# Side-chain swaps in a nanobody modelled against an asterid protein phosphatase

## The starting design

The starting design was a 126-residue nanobody (VHH) directed at a protein phosphatase from asterids. Every gain, loss or lack of change described here, like every structure, was computed rather than measured.

Target sequence: MVAGSLYLPKEDKLKPRGEDAHFICREENTIGVADGVGGWAKRGVDAGEYARDLMTYSIIALHNQPKGAVDPKMVLYQAYSNTKAKGSSTACIITLTANVLRAINVGDSGFKVIRGGKIVYQSPIQQSSFNCPYQLGNDIGHPNIAMDLEVAVEAGDIVVAGTDGLLDNMHGSEIEEVINRSMVEGEEDPQQLACSIANLALYNSFDKYTDTPYSLAARKAGHAHRGGKVDDITVIVAFIRKT

Starting nanobody: DVQLVESGGGLVQAGGSLRLSCAASGFTSDYDQLYWGRQAPGKGREWVSGIQELAGATAYASSVKGRFTISRDNAKNTLYLQMNNLKPEDTALYYCVKVVRILDPDGKIDEEVDYWGQGTQVTVSS

Residues were numbered sequentially along each chain, without an antibody numbering scheme.

The nanobody's CDR2 and adjoining framework lay along a target strand, with Ala55, Thr58 and Tyr60 making backbone hydrogen bonds to target Ala152, Glu150 and Asp148. CDR2 side chains covered Val120, Tyr121 and Val151 of the target, while framework Trp47 rested against its Pro124 and Met147. CDR3 reached a more polar area, where Arg101 and Glu111 formed salt bridges with target Glu176 and Lys220. Each candidate was built from, and compared with, the best design so far, called the working design.

## V99Y

The V99Y swap was predicted to diminish binding. Val99, in CDR3, had made no lasting contact with the target, and the candidate could not be placed reliably, so the contacts offered no explanation.

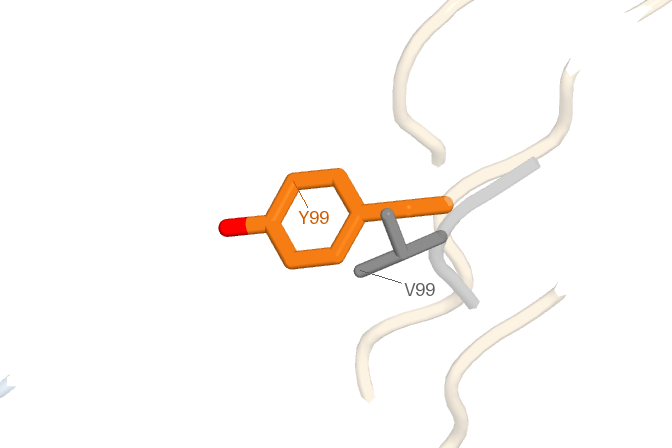
V99Y overlaid on the earlier pose, with the old side chain gray and the new one orange; target residues, blue in close-ups, were too distant to draw. Only one of the repeated predictions is pictured each time, with dashes for its possible hydrogen bonds; the discussion ignores those that don't recur across predictions.

## E112V

E112V underperformed in silico. In CDR3, Glu112 had hydrogen-bonded to target Gln122 and, through its backbone, to Lys220. The candidate's pose was uncertain, but a valine side chain cannot form hydrogen bonds and probably left Gln122 without its partner.

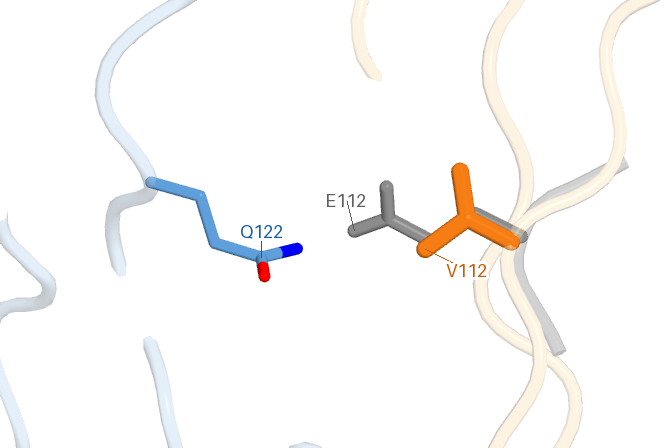
E112V overlaid on the earlier pose, beside target Gln122.

## R101K+L103F

The calculation disfavored the CDR3 pair R101K+L103F. Arg101 had formed the salt bridge to target Glu176, whereas Leu103 only grazed Ser173. No dependable pose emerged. Lysine may have bridged less well, or phenylalanine may have suited this polar surface poorly, but the two effects could not be separated.

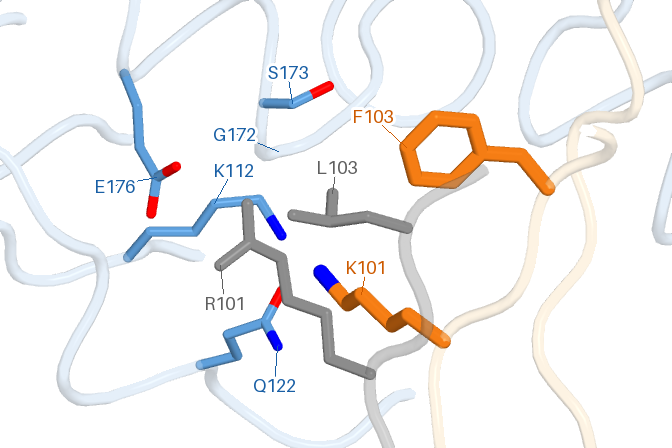
R101K+L103F overlaid on the earlier pose, near target Lys112, Gln122, Gly172, Ser173 and Glu176.

## A57D

A57D gave a predicted loss. The methyl group of CDR2 Ala57 had nestled against target Tyr121 and Val151. Although the candidate's placement was unresolved, a larger, charged side chain plausibly fitted badly into that snug hydrophobic spot.

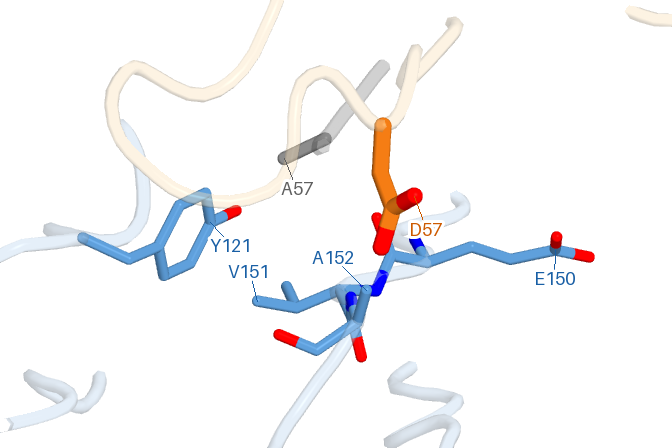
A57D overlaid on the earlier pose, among target Tyr121, Glu150, Val151 and Ala152.

## Q33N

Q33N was disfavored by the calculation, and its pose was unreliable. Gln33, in CDR1, had only brushed target Gln122. Asparagine keeps the amide but is one carbon shorter, so reach may have mattered, though so faint a contact explained little.

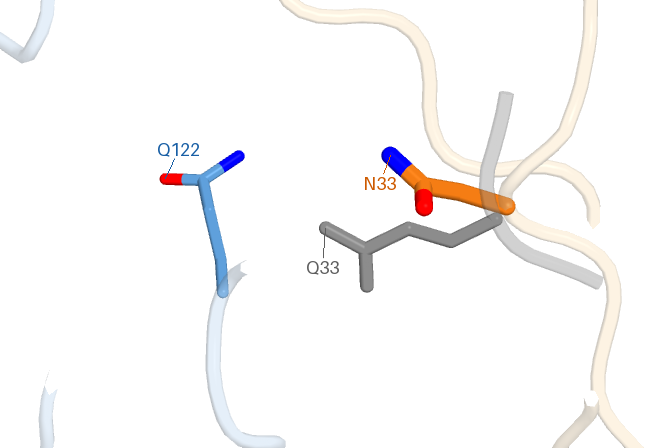
Q33N overlaid on the earlier pose, beside target Gln122.

## L54Y

With L54Y, predicted binding diminished. Leu54 of CDR2 had lain against target Val120, a good match of aliphatic side chains. The model did not settle on a binding position, and the longer, rigid tyrosine may have been harder to accommodate.

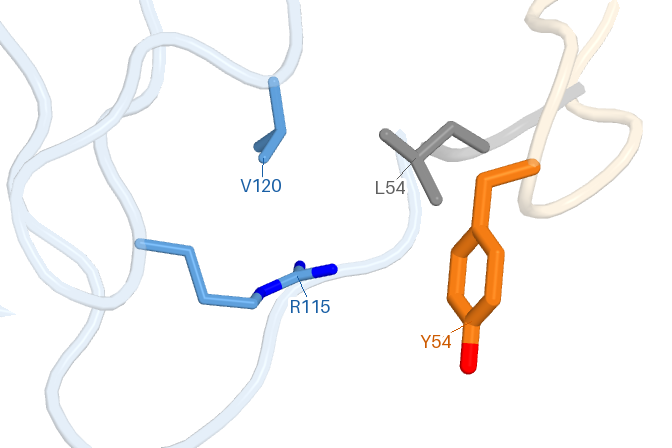
L54Y overlaid on the earlier pose, near target Arg115 and Val120.

## T58L

T58L was predicted to boost binding and became the working design. Threonine and leucine at this CDR2 position made the same backbone hydrogen bond to target Glu150. No new side-chain contact accounted for the gain, which may have arisen within the nanobody itself.

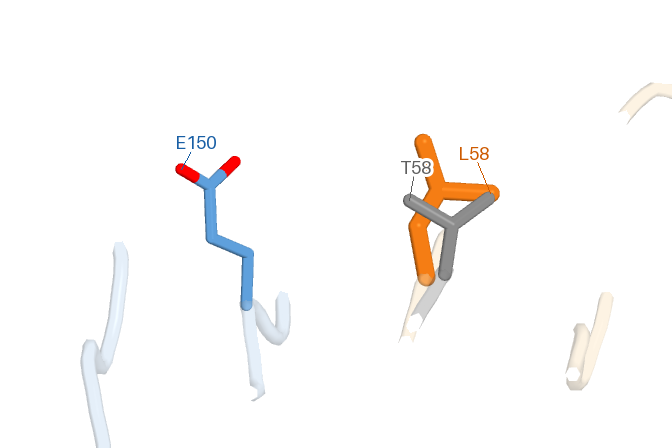
T58L beside target Glu150.

## L103R

L103R outperformed the working design in silico and was carried forward. Where Leu103 had skimmed target Ser173, Arg103 pressed against it and formed a salt bridge with Glu176. That acidic helix residue, already paired with the nanobody's Arg101, apparently welcomed another long, positively charged partner.

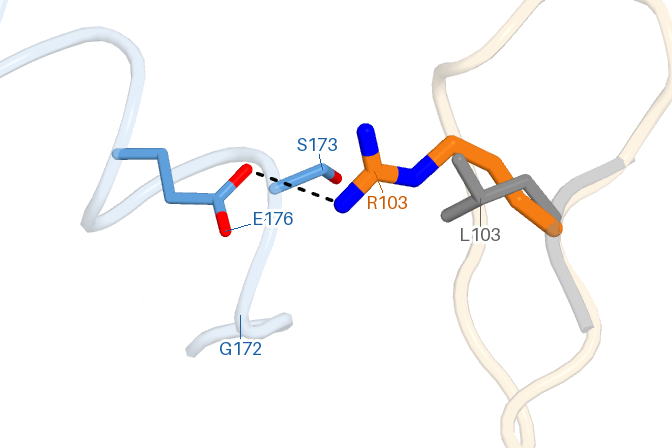
L103R near target Gly172, Ser173 and Glu176.

## A57V

A57V produced a large predicted loss, with no trustworthy pose. Valine preserved the hydrophobic character of Ala57 but added branching close to the backbone, opposite target Tyr121 and Val151. Since aspartate had also underperformed, limited space was the simplest explanation for both results.

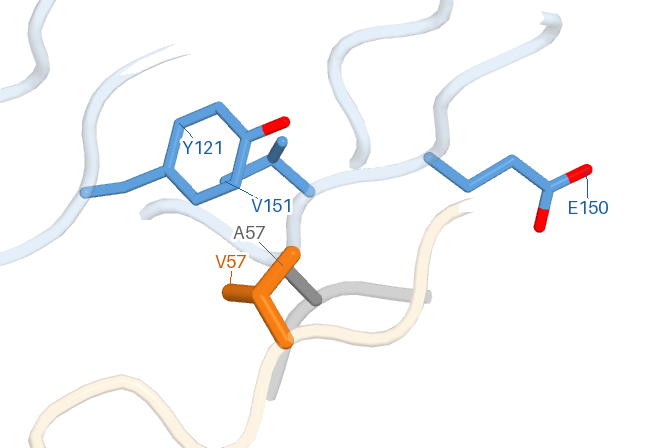
A57V overlaid on the earlier pose, near target Tyr121, Glu150 and Val151.

## V99Y with Leu58 and Arg103 present

In this background, V99Y was strongly favored by the calculation and was retained. Like valine, Tyr99 held no persistent contact with the target, but the interface shifted elsewhere. In CDR1, Gln33 settled against target Tyr121 and hydrogen-bonded to the Gln122 backbone, while Tyr35 met Pro124. In exchange, the nanobody's Trp47 left Pro124, its Gln52 released the Gln122 backbone, and its Arg103 eased away from Ser173.

The ring probably acted indirectly, by positioning its neighbours. Because the same swap had underperformed in the starting design, its benefit appeared to depend on Leu58, Arg103 or both.

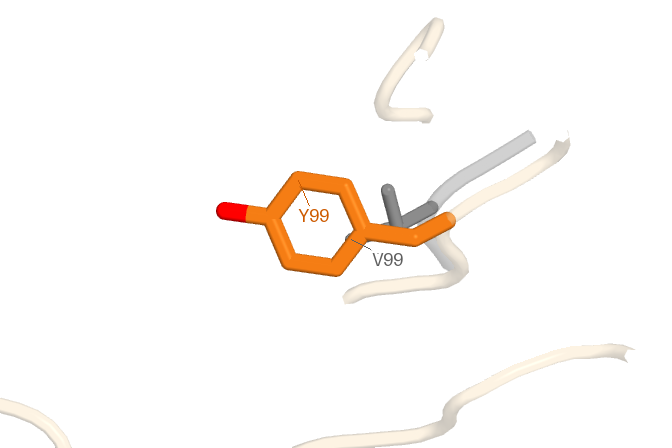
V99Y, with no target residue close enough to draw.

## T28D+A55L

T28D+A55L yielded a predicted gain, and both swaps entered the working design. Position 28, in CDR1, stayed clear of the target as either residue. In CDR2, Leu55 kept alanine's backbone hydrogen bond to target Ala152 and added side-chain contact with Val113, Val120, Tyr121 and Val151. Filling this hydrophobic patch was a plausible source of the gain, although neither swap was tested alone.

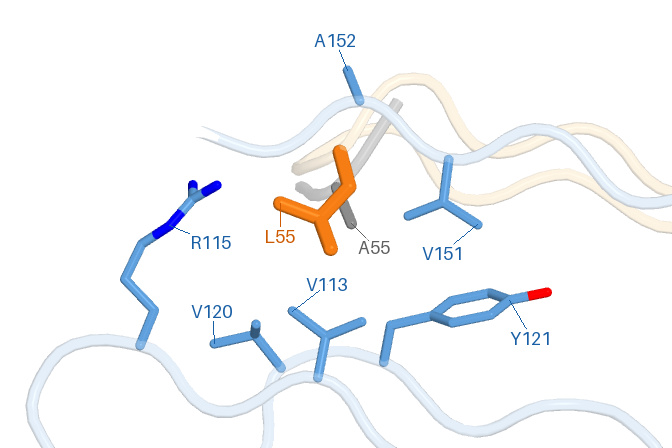
The A55L swap among target Val113, Arg115, Val120, Tyr121, Val151 and Ala152.

## Y99A

Y99A was predicted to diminish binding sharply. Tyr99 had by then only grazed target Gln122, and alanine lost even that. More tellingly, Gln33 let go of target Tyr121 and Gln122, and Tyr35 yielded Pro124 to Trp47. New contacts from the nanobody's Arg101 to Gln122 and Glu111 to Lys220 did not compensate. This reversal supported the idea that the ring held CDR1 in place in this background.

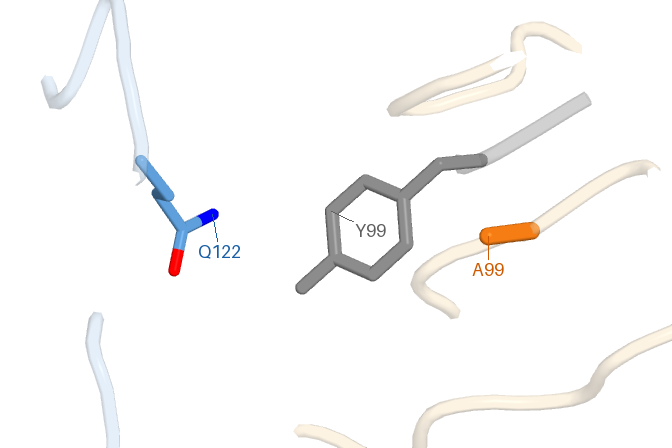
Y99A beside target Gln122.

## L55Y+L58M

The CDR2 pair L55Y+L58M underperformed by a wide margin in silico and could not be positioned with confidence. Leu55 had filled the patch between target Val113, Val120, Tyr121 and Val151, while Leu58 bonded to Glu150 through its backbone. Tyrosine may have overfilled the patch, but a cost from methionine could not be excluded.

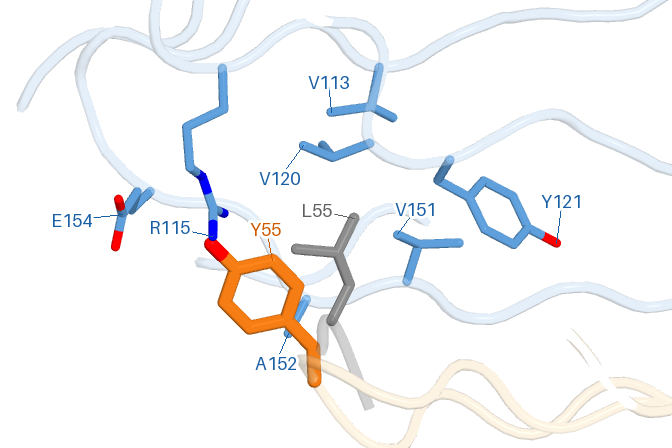
The L55Y swap overlaid on the earlier pose, among target Val113, Arg115, Val120, Tyr121, Val151, Ala152 and Glu154.

## A59Y+D110Y

The calculation strongly disfavored A59Y+D110Y, leaving its pose undetermined. Ala59, in CDR2, had lightly touched target Met147, Asp148 and Leu149. Asp110, in CDR3, had hydrogen-bonded to the backbone of target Gly172 and Ser173, at the start of a helix, where a carboxylate is well suited to exposed amide groups. Crowding at the strand, loss of this helix cap, or both could have been responsible.

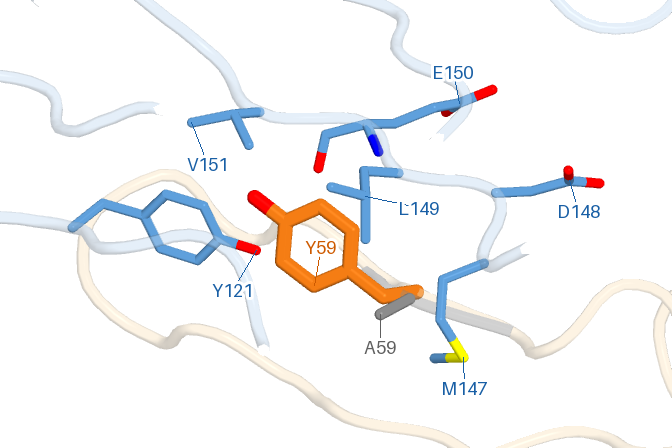
The A59Y swap overlaid on the earlier pose, near target Tyr121 and the strand from Met147 to Val151.

## Y31N

Y31N left predicted binding essentially unchanged and was not adopted. Tyr31, in CDR1, retained only a glancing contact with target Val120 at this stage. Asparagine gave it up, while the nanobody's Asp110 gained contact with target His171. The ring seemed dispensable at this edge of the interface.

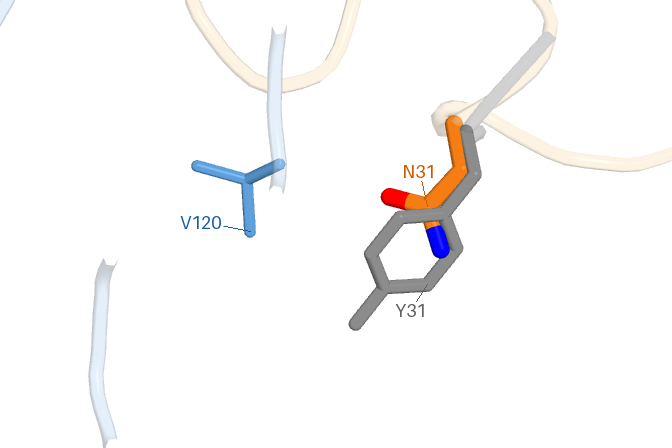
Y31N near target Val120.

## Y35H

Y35H resulted in a predicted loss. Tyr35 had rested against target Pro124, a common pairing of aromatic ring and proline, which the smaller, more polar histidine did not maintain. Framework Trp47 moved onto Pro124 but lost its hydrogen bond to the target's Ile125 backbone. Added contact between the nanobody's Ala59 and target Leu149 was evidently not enough to offset these changes.

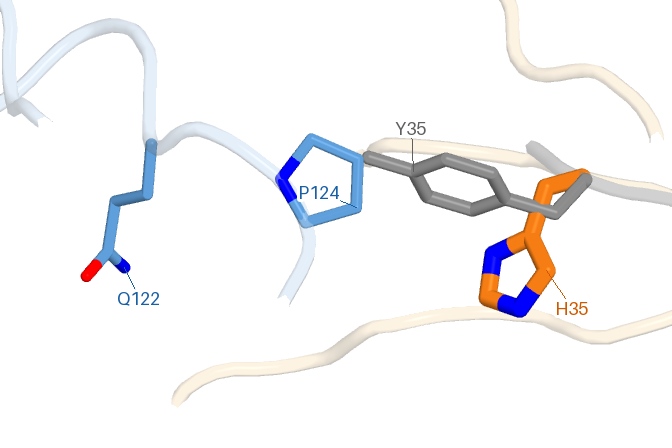
Y35H near target Gln122 and Pro124.

## The final design and what the target favored

The best design carried T28D+A55L+T58L+V99Y+L103R. It far outperformed the starting design in silico, and its interface was predicted with confidence.

Final nanobody: DVQLVESGGGLVQAGGSLRLSCAASGFDSDYDQLYWGRQAPGKGREWVSGIQELLGALAYASSVKGRFTISRDNAKNTLYLQMNNLKPEDTALYYCVKYVRIRDPDGKIDEEVDYWGQGTQVTVSS

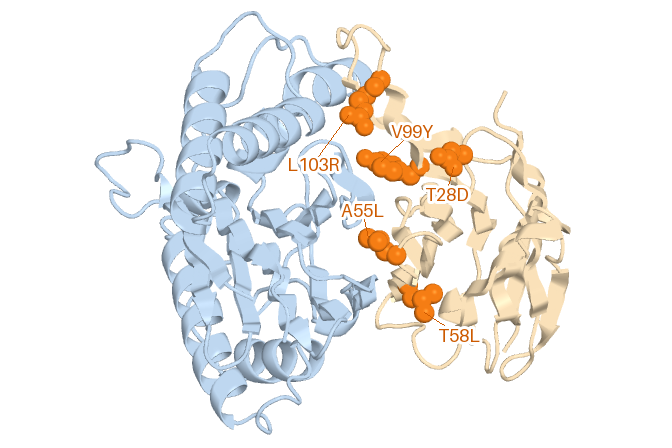
The final complex, with the target pale blue, the nanobody pale orange and the side chains that differ from the start as orange spheres.

The predictions favored a binder whose backbone paired with the target strand at Asp148, Glu150 and Ala152, with framework Ser62 and Lys65 also engaging Asp148. Over the hydrophobic patch around target Val120, Tyr121 and Val151, they favored leucine at nanobody positions 54 and 55 and a small alanine at 57. Leucine was also preferred to threonine at 58, for reasons the contacts did not reveal.

Target Tyr121, Gln122 and Pro124 were best served by the nanobody's Gln33 and Tyr35, apparently supported by Tyr99 once Leu58 and Arg103 were present. In CDR3, the preferred design matched polar groups closely: Arg101 and Arg103 to target Glu176, Asp110 to the helix backbone at Gly172 and Ser173, and Glu112 to Lys112 and Gln122.

The calculations argued against enlarging Ala57, placing tyrosine at 54, shrinking Gln33, Tyr35 or Tyr99, and making Glu112 hydrophobic. Aromatic swaps at 55, 59, 103 and 110 were disfavored only as parts of pairs, so their individual costs remained uncertain.